# Fitting a helical minibinder to a GyrI-like protein

A glutamate on a beta strand, surrounded by aromatic side chains, is the most distinctive residue of this binding site. It belongs to the target, a bacterial GyrI-like domain-containing protein.

Target sequence: MDAAAQGHRIEELPAWTGAGLMIDCPGFDGSGIAAVWEKFSPYIYGGTEHVGIFGISLPLPENAPGFRYWAVMKLRPGQAAPAGLDTVNFPASRFAVWHFHDHPSQLPVHFQDIYNNRLKGAGLASALPWMSMEHYGPDWHDEAAGRFRLDLWIAIS

Starting binder: SIFAIIAFIGQYAYIMQFINDWENNKDNLDPDDEDTKKYKKMYKKLKKDKKKFPDEFIKIFEKLFK

The binder has 66 residues and two helices, the first of which makes most of the contacts. Every structure and outcome here is a prediction, with no experimental affinity measurement behind it. Each round makes one or more replacements in the current lead, the best design so far, and is judged against it.

## Phe28 and the start of the first helix

What does M42Q do in the binder's second helix? Predicted affinity is about the same, so the starting design remains the current lead. Met42 packs against the target's Phe28 and Pro65, while glutamine keeps only Phe28. Elsewhere, binder Ser1 gains a hydrogen bond to target Glu38. This spot seems to tolerate a polar side chain of similar length.

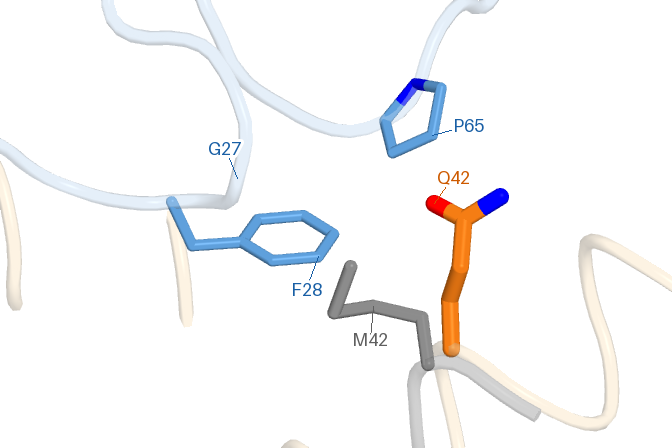
M42Q is shown near Gly27, Phe28 and Pro65, with the old side chain gray, the new one orange and the target's residues blue. Throughout, dashed lines are the polar contacts of just the one model drawn; the discussion ignores those that don't recur across predictions.

How do I5L, A7W and A13N fare together in the first helix? The design is predicted to bind worse and is dropped. In the current lead, Ile5 rests on the target's Phe148, Ala7 on its Ile33 and Ala34, and Ala13 on its Phe111. The variant cannot be placed reliably on the target. Tryptophan adds the most bulk, but this round cannot separate the replacements.

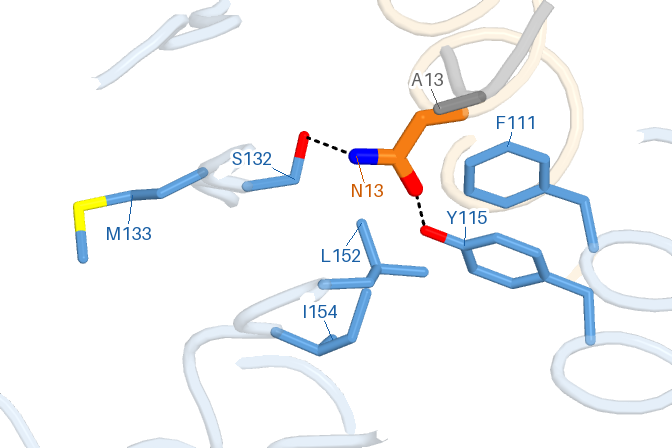
A13N is shown with target residues including Phe111, Tyr115, Ser132 and Leu152.

Does I6M make a difference? Predicted affinity is essentially unchanged, and Ile6 stays. Methionine meets the same target aromatics as isoleucine, namely Trp37, Tyr136 and Trp140, although binder Ile9 loses touch with target Phe148. Either a branched or a flexible hydrophobic chain can apparently cover these rings.

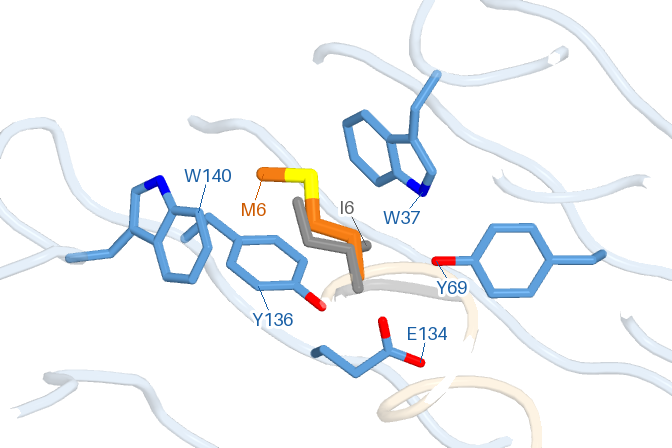
I6M is shown among the target's Trp37, Tyr136 and Trp140.

What happens with A7L alone? The modelled interface deteriorates, so the replacement is discarded. The methyl group of binder Ala7 lies against the target helix carrying Ile33 and Ala34. With leucine, no dependable binding arrangement emerges, which suggests there is little spare room between the helices.

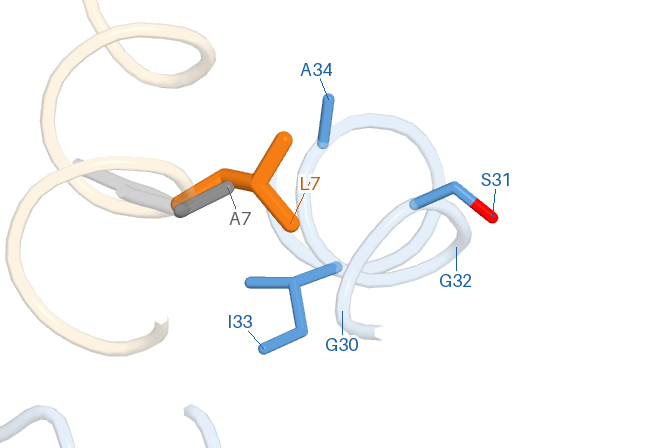
A7L is shown beside the target stretch from Gly30 to Ala34.

How does A7F compare with the current lead? Predicted affinity is lower, and alanine stays. Phenylalanine offers the target's Ile33 and Ala34 a flat ring in place of a methyl group, but the binder's position becomes uncertain. The likely obstacle is again volume.

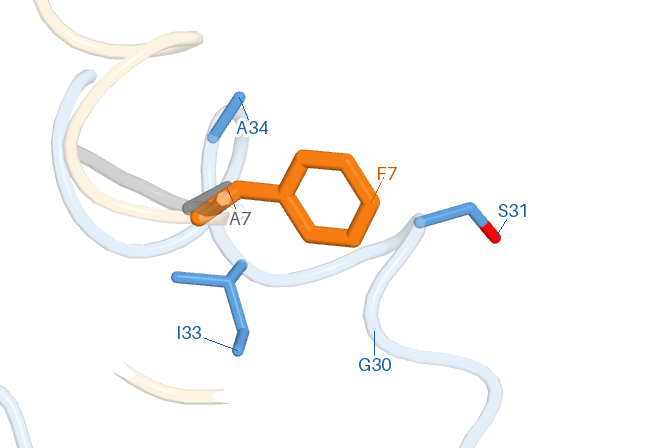
A7F is shown near the target's Gly30, Ser31, Ile33 and Ala34.

And I9V, which removes a single carbon? Predicted affinity holds roughly steady, and the current lead is retained. Binder Ile9 reaches the target's Leu107, Phe111, Glu134, Phe148 and Leu150, whereas valine keeps only Phe111 and Glu134. The lost contacts appear to matter less than one might expect.

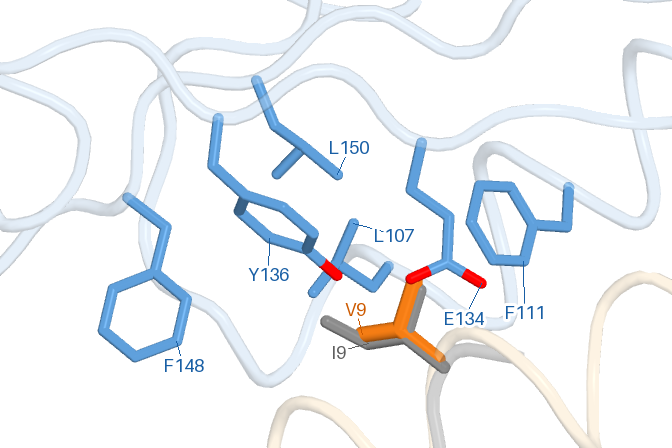
I9V is shown with the target's Leu107, Phe111, Glu134, Phe148 and Leu150.

## The middle of the first helix and its flanks

What follows from Q11N? The variant is predicted to bind worse and is set aside. Binder Gln11 hydrogen bonds to the backbone of target Phe28 and Gly30 and packs against Gly30 and Phe67. Asparagine yields no trustworthy complex. Its shorter chain may leave a polar amide poorly placed, and it also favors helices less than glutamine does.

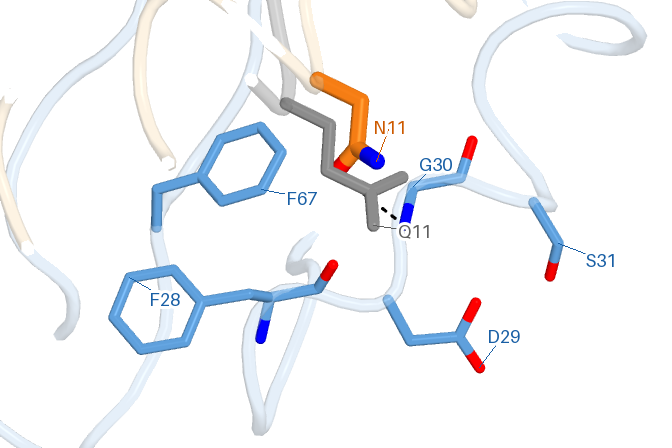
Q11N is shown beside the target's Phe28, Asp29, Gly30 and Phe67.

Where does A7V leave the design? Predicted affinity decreases, so Ala7 remains. Valine, like leucine and phenylalanine, leaves the binder without a settled position. Its branch close to the backbone probably crowds the target's Ile33 and Ala34, implying that even modest growth is too much here.

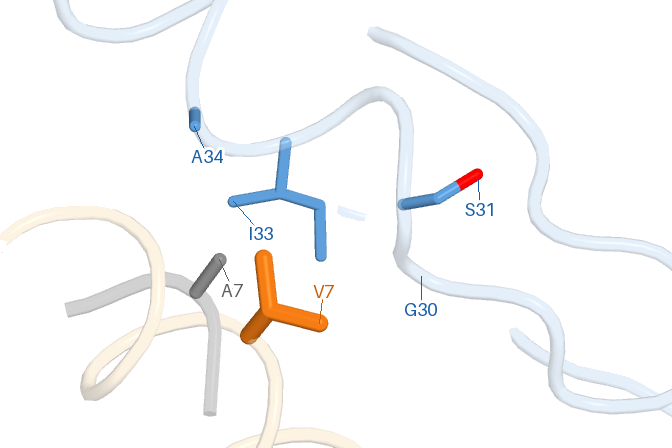
A7V is shown next to the target's Ser31, Ile33 and Ala34.

What comes of combining G10H, Y14L and D21M? The modelled interface deteriorates, and none is kept. In the current lead, the backbone of Gly10 hydrogen bonds to target Glu134, Tyr14 fits among target residues including Phe28 and Phe67, and Asp21 lies against target Trp130. The variant's contacts cannot be read with confidence. Histidine could crowd the site and leucine could underfill it, but the cause is unresolved.

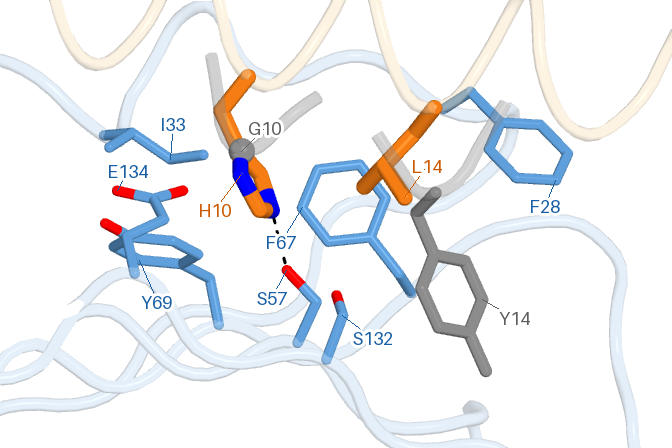
Y14L and G10H are shown with the target's Phe28, Ser57, Phe67, Tyr69 and Glu134.

Does adding a charge with N24E matter? Predicted affinity barely moves, and Asn24 stays. That asparagine only brushes the target's Lys120, while glutamate forms a salt bridge with it. Meanwhile, binder Gln11 loses its hydrogen bond to the backbone of target Gly30. That loss may offset the gain, or water may compete too well for this peripheral charge pair.

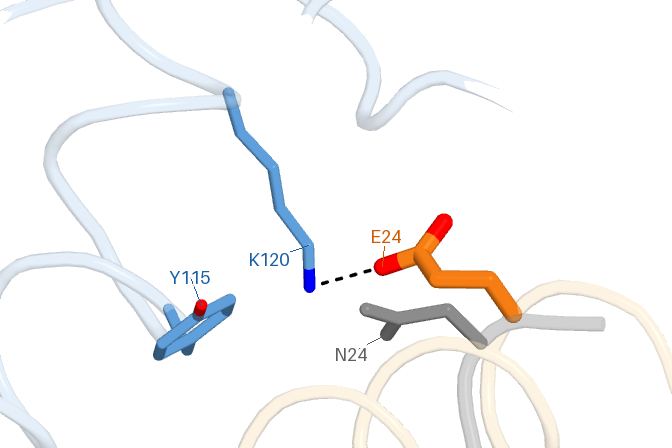
N24E is shown near the target's Tyr115 and Lys120.

What does Y14L do by itself? Predicted affinity is lower, so tyrosine is retained. The ring of binder Tyr14 spans the target's Phe28, Ser57, Leu58, Phe67 and Trp130, and with leucine the model finds no convincing fit. A broad aromatic surface seems to suit this pocket. This replacement could alone account for the earlier result with G10H and D21M, though it does not clear them.

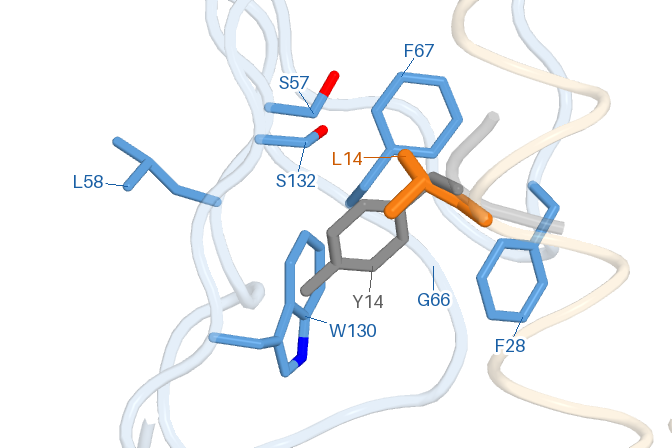
Y14L is shown among the target's Phe28, Ser57, Leu58, Phe67 and Trp130.

How does the binder respond to F3A, K38R and L64Y together? It is predicted to bind worse, and all are discarded. Before the change, binder Phe3 covers the target's Ala34, Trp37, Glu38 and Ser41, binder Lys38 touches target Pro65, and binder Leu64 has no consistent partner. Afterwards, the placement is unreliable. Losing the phenyl ring is a plausible cause, but it is not tested alone.

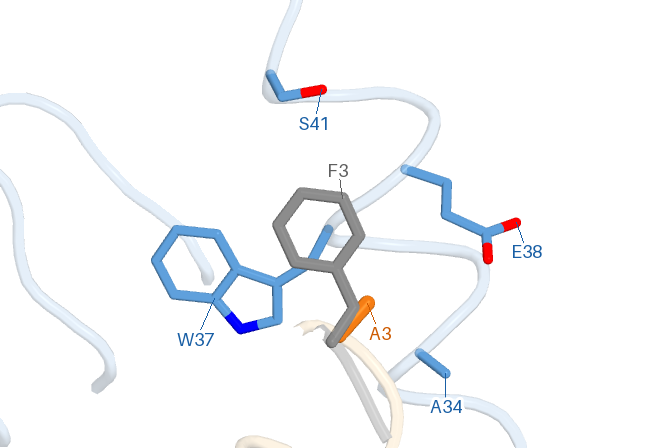
F3A is shown against the target's Ala34, Trp37, Glu38 and Ser41.

## Around Gln112

What is the effect of K50E, a charge reversal in the second helix? The modelled interface improves, and this design becomes the current lead. Lys50 has no lasting contact with the target, and glutamate merely grazes target Gln112. Elsewhere, the backbone of binder Ala13 gains a hydrogen bond to target Tyr115, while binder Ile9 loses target Phe148. These contacts do not clearly explain the gain, which may reflect a small shift in how the binder sits.

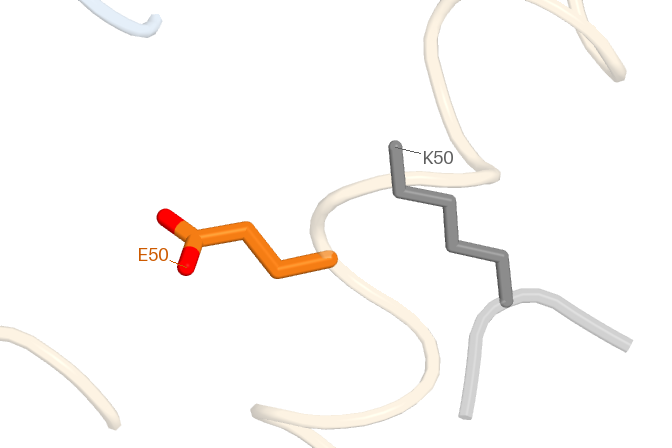
K50E is shown with the old binder laid onto the new pose and no target residue close enough to be drawn.

What do I6L, Y12I and K38N bring to this design? Predicted affinity decreases, so they are dropped. Leu6 keeps the target's Trp37, Tyr136 and Trp140. Ile12 keeps target Pro108 and Phe111 but loses the packing and hydrogen bond that tyrosine makes with Gln112. Asn38 gives up a faint contact with target Pro65.

Binder Glu50 gains hydrogen bonds to target Gln112 and Asn116, while binder Gln11 stops packing against target Gly30. Removing the tyrosine is a reasonable suspect, though the replacements are not separated.

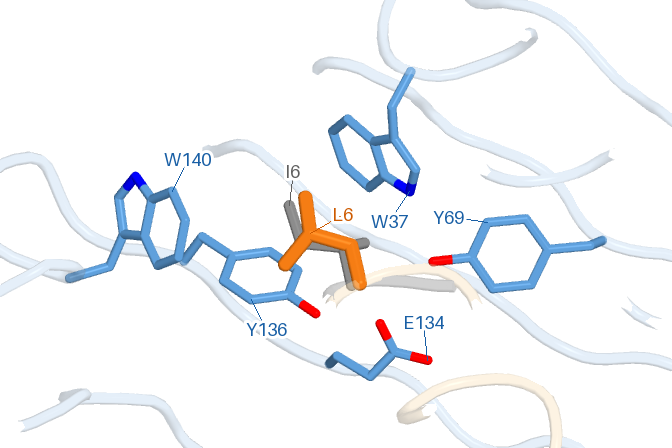
I6L is shown with the target's Trp37, Tyr136 and Trp140.

## The strands around Glu134

What happens when A13K puts a charge midway along the first helix? Predicted affinity increases, and Lys13 joins Glu50 in the current lead. Alanine's side chain touches only the target's Phe111. Lysine keeps that contact, extends along the target's Ser132, Met133 and Leu152, hydrogen bonds to Ser57 and forms a salt bridge with Glu134. It probably works because its hydrocarbon stem fills hydrophobic space while its charged tip finds polar partners.

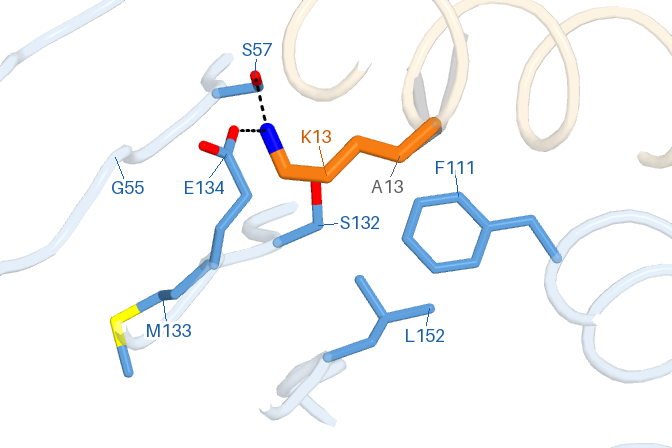
A13K is shown with the target's Ser57, Phe111, Ser132, Met133, Glu134 and Leu152.

How does the hydrophobic replacement K13I fare? The design is predicted to bind worse, so lysine stays. Isoleucine packs against the target's Phe111, Tyr115, Glu134 and Leu152, but cannot make the salt bridge or the hydrogen bond to Ser57. New hydrogen bonds from binder Tyr12 and Gln17 do not make up the difference. Covering Glu134 without pairing its charge may be costly.

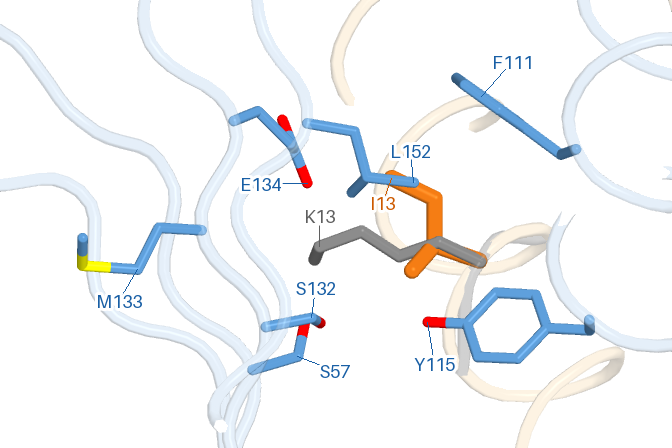
K13I is shown among the target's Ser57, Phe111, Tyr115, Glu134 and Leu152.

And K13R, which keeps the positive charge? Predicted affinity is lower, and Lys13 is again retained. Arginine preserves the salt bridge with target Glu134 and the bond to Ser57, and adds hydrogen bonds to target Gly55 and Ser132. Elsewhere, binder Gln11 loses target Phe67 and binder Phe61 loses target Phe148. The bulkier tip may nudge the binder out of place, so extra hydrogen bonds need not mean a better fit.

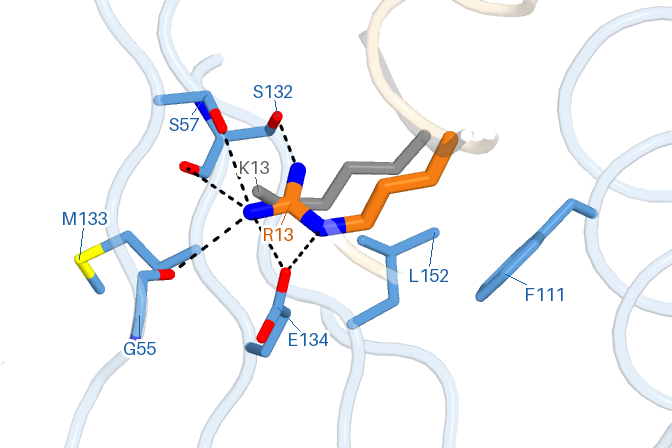
K13R is shown with the target's Gly55, Ser57, Ser132 and Glu134.

## Beside Phe67 and Tyr69

What results from G10A, Q11A and F61L together? The modelled interface improves, and all three enter the current lead. Gly10 only skims the target, whereas alanine packs against its Tyr69. Ala11 keeps target Phe67 but gives up glutamine's contacts with Phe28 and Gly30. In the second helix, Phe61 touches the target's His103, Pro104 and Phe148, while leucine touches Pro104 and Ser105. Binder Phe8 and Phe65 gain contacts with target Pro108 and Phe148, respectively.

The alanines may stabilize the helix, and Ala10 may fill a small gap, but no single replacement can take the credit. Gln11's hydrogen bonding is dispensable in this setting, so the earlier trouble with asparagine may lie in its own shape or helix preference.

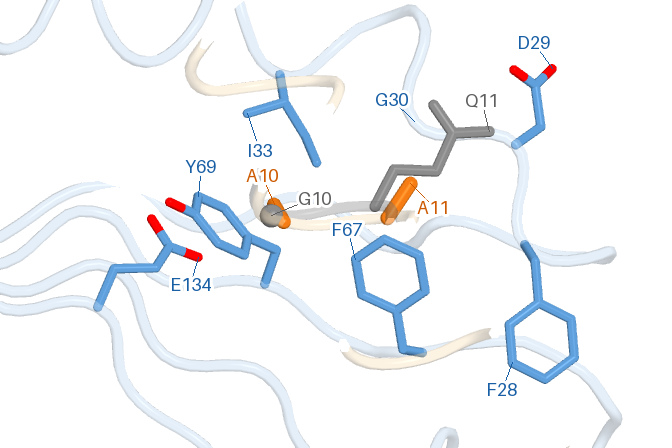
Q11A and G10A are shown with the target's Phe28, Gly30, Phe67 and Tyr69.

What does A10V do? Predicted affinity decreases sharply, and Ala10 stays. Valine adds the target's Ile33 and Phe67 to the Tyr69 contact, and binder Gln17 gains a hydrogen bond to target Tyr115. However, binder Ile9 loses target Glu134 and Leu150, and binder Phe8 loses target Pro108. The branched side chain probably acts as a wedge that lifts its neighbors away.

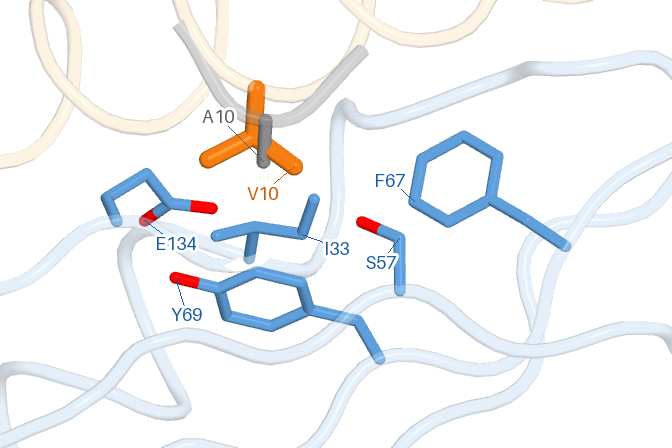
A10V is shown among the target's Ile33, Phe67, Tyr69 and Glu134.

## The whole interface

The best design carries G10A, Q11A, A13K, K50E and F61L. It is predicted to bind far better than the starting design, and its interface is modelled with confidence.

Final binder: SIFAIIAFIAAYKYIMQFINDWENNKDNLDPDDEDTKKYKKMYKKLKKDEKKFPDEFIKILEKLFK

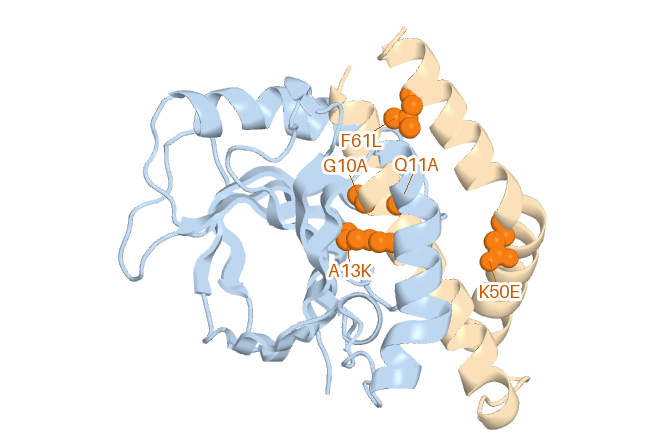
The whole final complex is shown with the target pale blue, the binder pale orange and the side chains that differ from the start as orange spheres.

The predictions favor a first helix that lies close to the target, with alanine at binder positions 7 and 10, facing the target's Ile33 and Tyr69. They favor lysine at 13, reaching target Glu134 and Ser57, and tyrosine at 14, between target Phe28, Phe67 and Trp130. Hydrophobic residues at binder positions 6 and 9 cover the neighboring surface, with some latitude in shape. Binder Phe3 and Tyr12 look worth keeping, and Ala11 and Leu61 look suitable, though the evidence for these comes from combined replacements. Glutamate is favored over lysine at 50, for unclear reasons.

The choices to avoid in the binder are side chains larger than alanine at 7, valine at 10, asparagine at 11, isoleucine or arginine in place of Lys13, and leucine at 14.